User: The target is a PqqD family protein from the Terrabacteria group.

Target sequence: MRIKQGFVMRDVAGQAVVIATGDASRDFHGMVKLNQTAAVVWHGVEEGLDVKAIAERLVAEYDVEAGRALADVGALLARMREQGFVED

Starting nanobody, numbered sequentially along the chain: EVQLLESGGGEVQPGGSLRLSCAASGFTFGNYAMSWYRQAPGKQREWVSVINLQGDTMYAESVKGRFTISRDNAKNTLYLQMSSLRAEDTAVYYCAKHDGDFNKGPVYWGQGTLVTVKP

The predicted pose of the binder on its target:
């Protein structure tokens, strides 16, 4: 899986946001805010981590239960695919 | 309404195997992560395993290599195949549905099924 070309995450005043660039900006208007967990997932996908590795990062960095971490990563990726940000 | 019904518990000798099932209804099963938890007498409920909506799995260290979580989305059923059972695996096992909307632990629980591994 990977971030679809034409979308980037930027820090705007301490807030992670997804914005469209290039041709993607024709079909996508505005910015999508990402909370801290969603930003970790975005970075993990950019780095080429799989779902399990991203969940393990959440467990290590935020002291969350592994079951919750894997559930949250799966749900966030499904939403990111629905929004058109992530592709296989 | 969300309903989760566990079955397959029973008594087993050490080293034995059991397969737990959880029949789910009241929601689109394939859209949600599902977990197994267990609670031994006098202890807090502990996480055992999770399977997310993409089919990725994780396990507690105490059960890795012995337990396998799986799901059948066509039958709305979650499974836990347990093998090489030990006395410390004696507990009530609960099926749990995660919220698809972020940062929460499981939001719905079954009634549980008792697994007893004889000493």
């Amino acid at each position: 899986m990977r971030i679809k070309q034409g979308f980037v995450m930027r820090d705007v005043a301490g807030q992670a946001v997804v914005i469209a660039t290039g041709d993607a900006s024709r079909d996508f208007h505005g910015m999508v805010k990402l909370n801290q967990t969603a930003a970790v997932v975005w970075h993990g996908v950019e780095e080429g981590l799989d779902v399990k590795a991203i969940a393990e990062r959440l467990v290590a960095e935020y002291d969350v239960e592994a079951g919750r971490a894997l559930a949250d990563v799966g749900a966030l990726l499904a939403r990111m695919r629905e929004q058109g940000f992530v592709e296989d | 309404e969300v309903q989760l019904l566990e079955s397959g518990g029973g008594e087993v000798q050490p080293g034995g195997s059991l397969r737990l099932s959880c029949a789910a209804s009241g929601f689109t099963f394939g859209n949600y992560a599902m977990s197994w938890y267990r609670q031994a007498p006098g202890k807090q409920r502990e996480w055992v395993s999770v399977i997310n909506l993409q089919g990725d799995t994780m396990y507690a260290e105490s059960v890795k290599g012995r337990f396998t979580i799986s799901r059948d989305n066509a039958k709305n059923t979650l499974y836990l195949q347990m093998s090489s059972l030990r006395a410390e695996d004696t507990a009530v096992y609960y099926c749990a549905k995660h919220d698809g909307d972020f940062n929460k632990g499981p939001v719905y629980w079954g009634q549980g099924t008792l697994v007893t591994v004889k000493p």

All structures and binding outcomes here are computed predictions, with no measurements behind them.

The first step is D56S in the binder's CDR2, where the aspartate rests against target V51 and L70. What happens?

Model: Predicted affinity holds about level, and the starting design remains the parent, the best so far on which the next change is made. Serine keeps L70 but loses V51, while binder F102 picks up target D72. The acidic group seems dispensable.

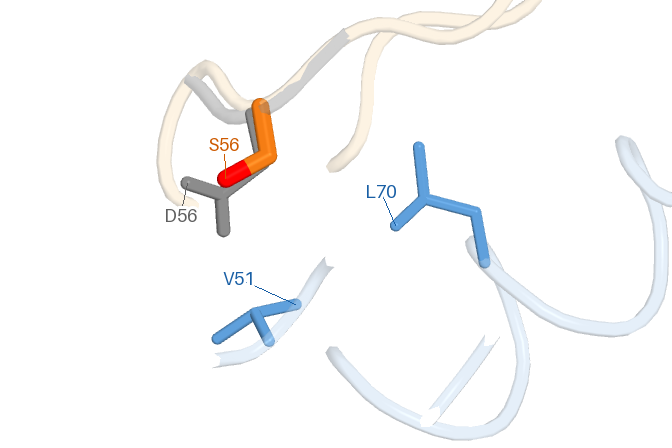
D56S near V51 and L70, with the old side chain gray, the new one orange and target residues blue. In every panel, a dashed line is a polar contact in that particular model; the text goes by what most predictions agree on, which may be fewer bonds.

User: What about F102R in CDR3? The phenylalanine lies against target L76 and R79.

Model: The modelled interaction gets stronger, so this becomes the parent. Arginine contacts target T37 and D72 instead, and its backbone hydrogen-bonds to target R68. A flexible residue may fit this polar patch better than an aromatic ring.

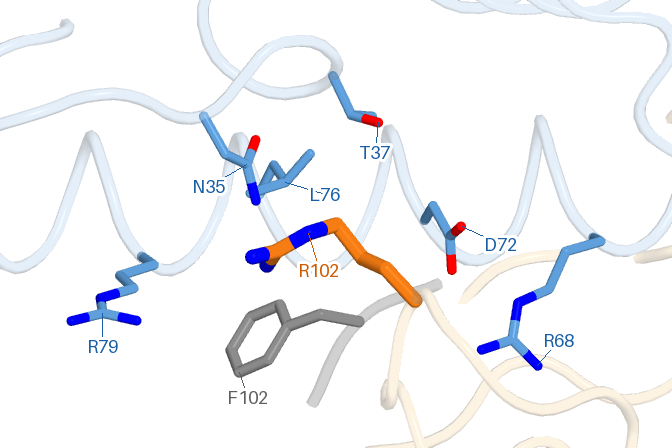
F102R among target T37, R68, D72, L76 and R79.

User: Binder M58, in CDR2, touches target K52 and L70. How does M58L fare?

Model: Predicted affinity falls, and methionine stays. Leucine touches the same residues, so the contacts don't explain the loss; its branched shape may fit less well.

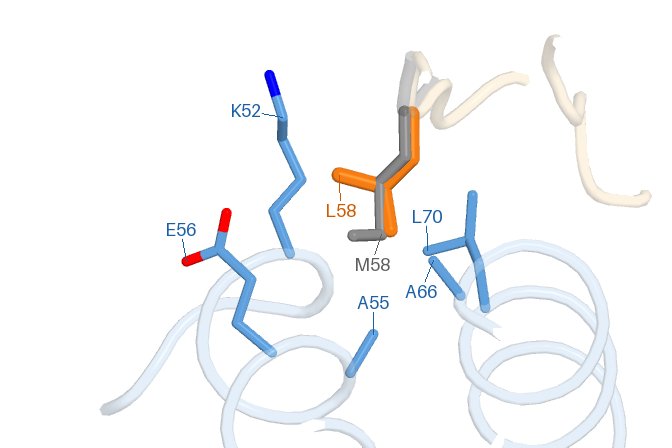
M58L beside target K52, A66 and L70.

User: And V50T, where the CDR2 valine sits against target G67 and L70?

Model: This change is predicted to be helpful and is carried forward. Threonine keeps both contacts, while binder D56 loses target L70. It adds a hydroxyl within nearly the same shape, but no new hydrogen bond appears to account for the gain.

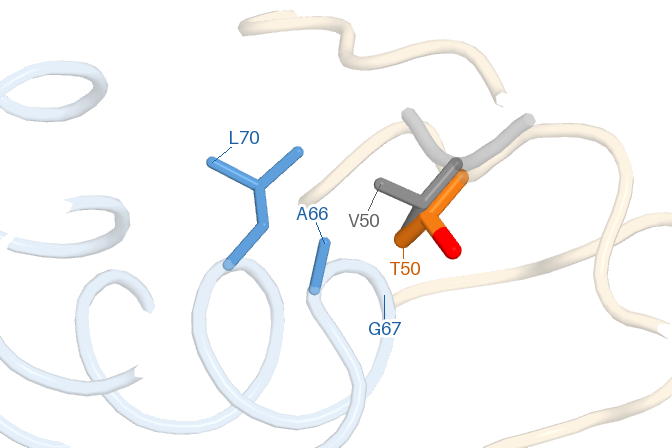
V50T beside target A66, G67 and L70.

User: What if that threonine, still against G67 and L70, is replaced through T50N?

Model: That is predicted to destabilize the complex greatly, so T50 remains. No reliable binding arrangement emerges. The site may need the compact, beta-branched shape that valine and threonine share.

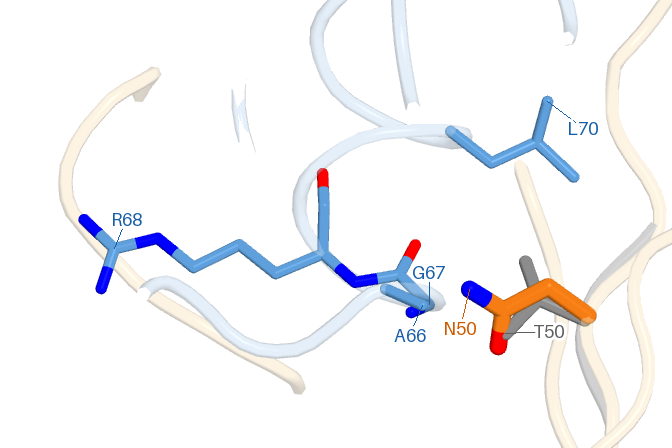
T50N overlaid on the parent's pose, near target G67 and L70.

User: Next come M58L, D101R and R102F together. In the parent, M58 contacts target K52 and L70, D101 grazes target R79, and R102 now only brushes target N35 and D72.

Model: The modelled interaction gets weaker, and the parent stands. L58 keeps its partners and adds target A66, R101 grazes D72, and F102 meets target T37. Leucine at 58 and phenylalanine at 102 each fared worse in single comparisons, so D101R need not be at fault.

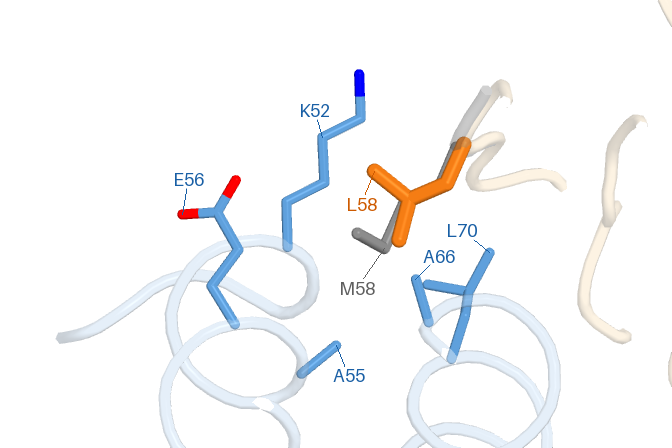
M58L near target K52, A66 and L70.

User: How about L53Y, D56V and N103E? Binder L53 lies on target G74, D56 touches target V51, and N103 just reaches target R68.

Model: Predicted affinity falls sharply, and none is kept. Y53 retains G74 and hydrogen-bonds to target R81, V56 shifts to target K52 and L70, and E103 still only skims R68. Binder Q54 loses its packing and hydrogen bond with G74, which suggests a disturbed CDR2, though this step isolates no cause.

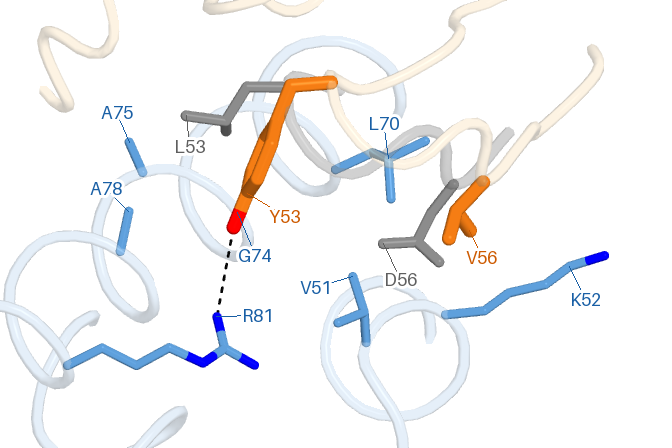
L53Y and D56V with target V51, K52, L70, G74 and R81.

User: Another step combines A33M in CDR1, M58K and K104W. The old residues respectively touch target A71, contact target K52 and L70, and graze target R68.

Model: The set is predicted to be very harmful and is dropped. The binder cannot be placed with confidence. Crowding at A71 or repulsion between the new lysine and target K52 is plausible, but the effects can't be separated.

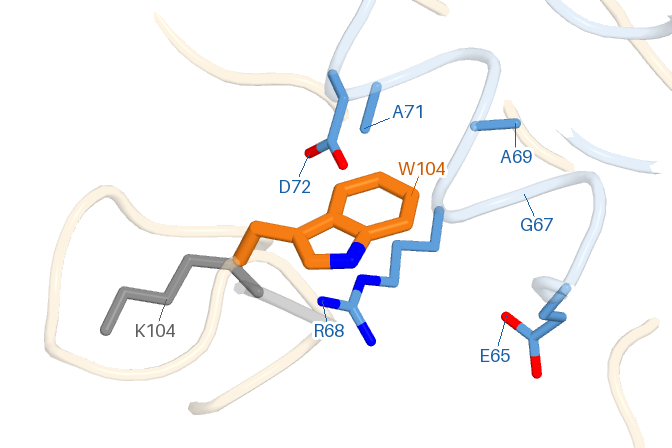
K104W overlaid on the parent's pose, near target R68, A71 and D72.

User: What does N52D do? This CDR2 asparagine leans on target L70.

Model: It weakens the modelled interaction, so N52 stays. Aspartate still touches L70, but binder Q54 no longer packs against target G74. As the size hardly differs, the likely cost is a charge beside a nonpolar surface.

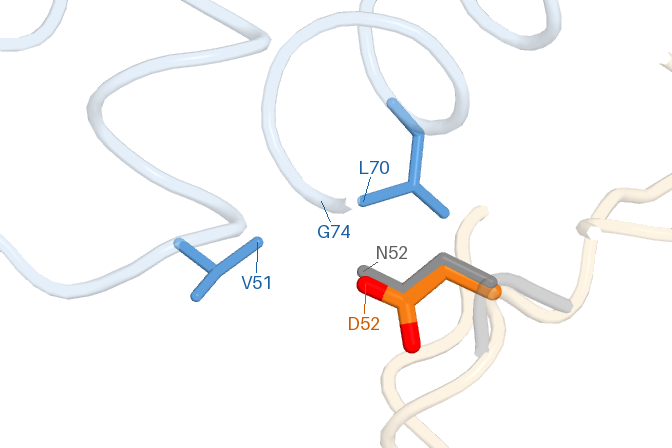
N52D near target V51, L70 and G74.

User: Now Q54L, H98Y and K104A. Binder Q54 touches target G74 and hydrogen-bonds to its backbone, H98 rests on target A71, and K104 brushes target R68.

Model: Predicted affinity rises, and all three enter the parent. L54 contacts target G74 and L77. Y98 hydrogen-bonds to target E65 and lies across G67, R68 and A71, while A104 makes no steady contact. Binder N52 gains G74 and a hydrogen bond to the target L70 backbone, and the backbone of binder G105 bonds to R68. Better nonpolar packing and the tyrosine's reach may both contribute, but no single change can take the credit.

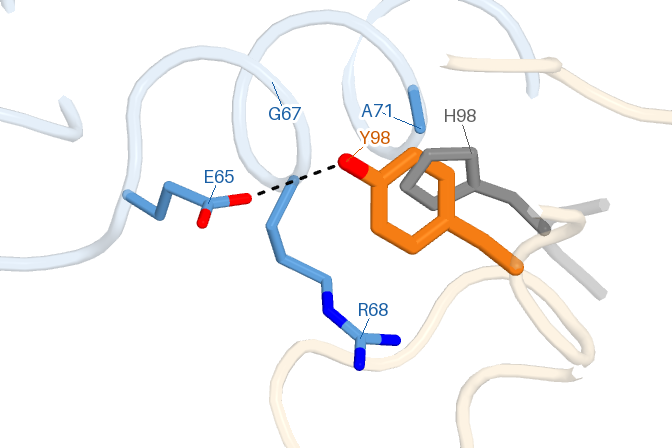
H98Y with target E65, G67, R68 and A71.

User: What of T50V, N103L and V107D? T50 contacts target G67 and L70, the N103 backbone hydrogen-bonds to target R68 and D72, and V107 skims R68.

Model: Together they are predicted to destabilize the complex, leaving the parent in place. V50 keeps both contacts and D107 forms a salt bridge with R68, but L103 loses the backbone bonds. Binder D56 regains L70, and binder N52 loses target G74. The lost bonds and the return to valine may outweigh the salt bridge.

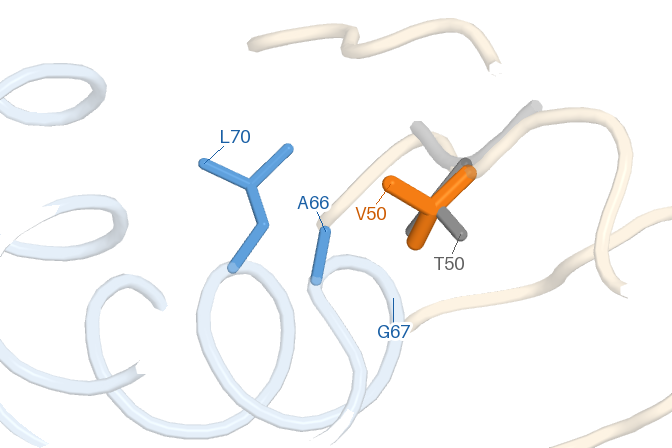
T50V beside target A66, G67 and L70.

User: And P106S, at a CDR3 proline that hardly reaches target R68?

Model: It is predicted to be harmless, with no gain to carry forward. Serine is equally peripheral, which probably explains the tolerance, although binder N52 loses target G74.

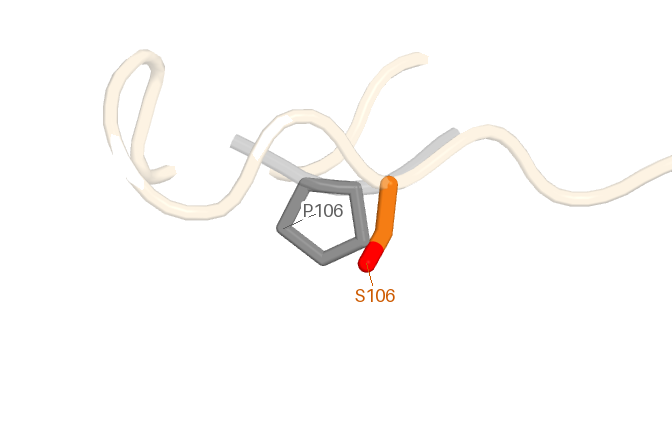
P106S, with no target residue close enough to draw.

User: What happens with L53Y alone, replacing the leucine on target G74?

Model: The modelled interaction gets much weaker, so leucine stays. Tyrosine touches target G74, A75 and A78, but binder N52 loses G74 and binder L54 loses target L77. The ring may prop its neighbours away from the helix.

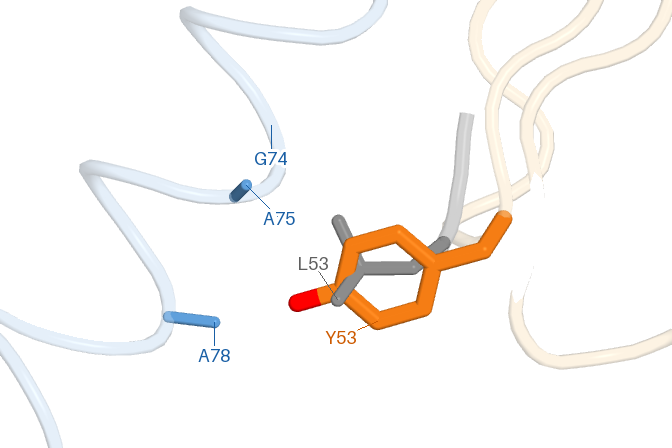
L53Y against target G74, A75 and A78.

User: Binder R102 hydrogen-bonds to target R68 through its backbone. What does reversing the charge with R102E do?

Model: Predicted affinity is essentially unchanged, and the parent is retained. Glutamate hydrogen-bonds to target N35 and touches target L76, while binder N52 loses target G74. A positive charge at 102 appears unnecessary.

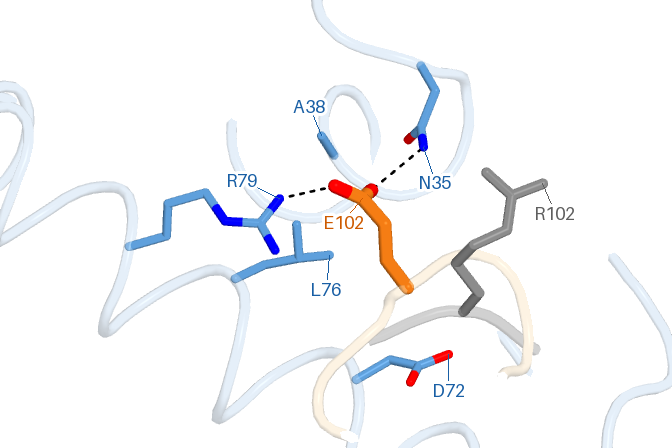
R102E among target N35, D72, L76 and R79.

User: And R102P, at the same arginine with its backbone bond to R68?

Model: The modelled interaction is about as strong, so arginine stays. Proline trades that bond for packing against target D72 and L76. With such different residues tolerated, the earlier gain may have come mainly from removing phenylalanine.

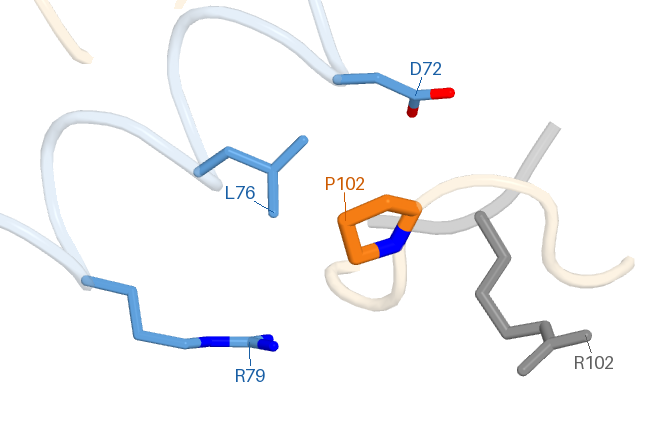
R102P near target D72, L76 and R79.

User: How does L53F fare, again replacing the leucine on target G74?

Model: Predicted affinity drops steeply, and the change is discarded. Phenylalanine contacts target G74, A75 and A78, while binder N52, L54 and G105 lose their links to target G74, L77 and R68, respectively. Both rings behave alike, pointing to aromatic bulk rather than tyrosine's hydroxyl.

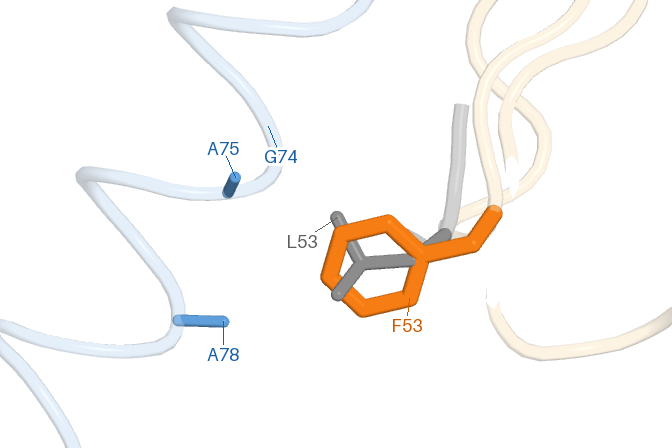
L53F against target G74, A75 and A78.

User: Consider N52M, T57W and N103E. N52 touches target L70 and G74 and bonds to the L70 backbone, T57 grazes target K52 and L70, and the N103 backbone bonds to target R68 and D72.

Model: This combination is predicted to be severely harmful and is not kept. No dependable pose is found. Losing the asparagines' hydrogen bonds or adding a bulky tryptophan could be responsible, but the cause is unresolved.

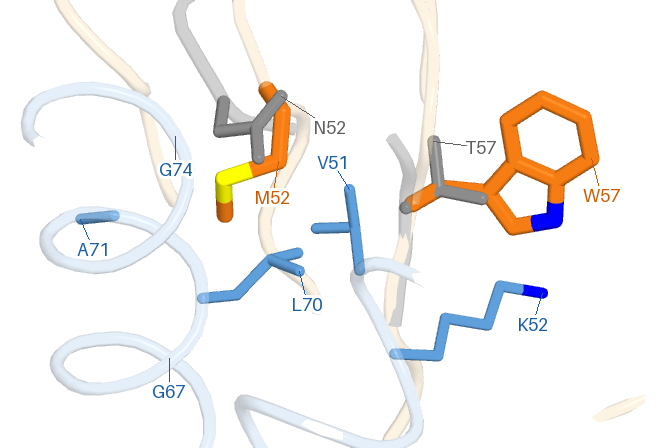
N52M and T57W overlaid on the parent's pose, near target K52, L70 and G74.

User: Which design comes out best overall?

Model: The one carrying V50T, Q54L, H98Y, F102R and K104A. Its predicted binding is far better than the starting design's, with moderate confidence in the modelled interface.

Its sequence: EVQLLESGGGEVQPGGSLRLSCAASGFTFGNYAMSWYRQAPGKQREWVSTINLLGDTMYAESVKGRFTISRDNAKNTLYLQMSSLRAEDTAVYYCAKYDGDRNAGPVYWGQGTLVTVKP

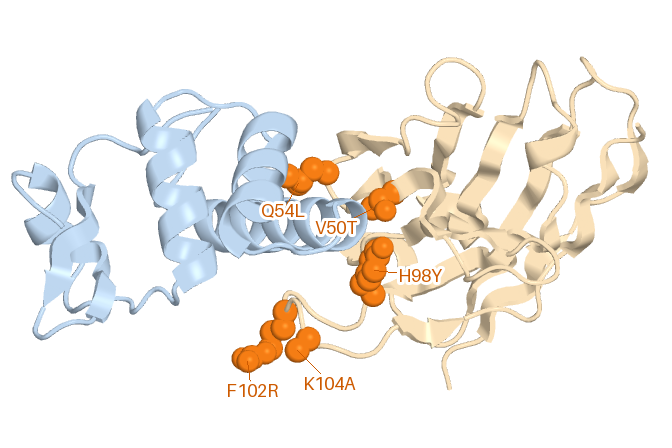
The final complex, with the target pale blue, the binder pale orange and side chains that differ from the start as orange spheres.

User: What does this target want from a binder?

Model: The predictions favor a close fit along the target helix from A66 to L77. In CDR2, that means threonine at 50, neutral asparagine at 52, leucine at 53 and flexible methionine at 58. Binder L54 and Y98, favored as a set with A104, add packing on target L77 and a hydrogen bond to target E65. Framework Y37 and W47, never varied, also meet E65, while the binder's small A33 rests on target A71.

CDR3 holds target R68 and D72 largely through backbone hydrogen bonds from 102, 103 and 105. Position 102 accepts arginine, glutamate or proline. Keeping N103 looks prudent, though it was only replaced alongside other changes.

The predictions disfavor aromatic rings at 53, asparagine at 50, aspartate at 52, leucine at 58 and phenylalanine at 102. They also suggest avoiding a larger side chain that gains contacts at its neighbours' expense.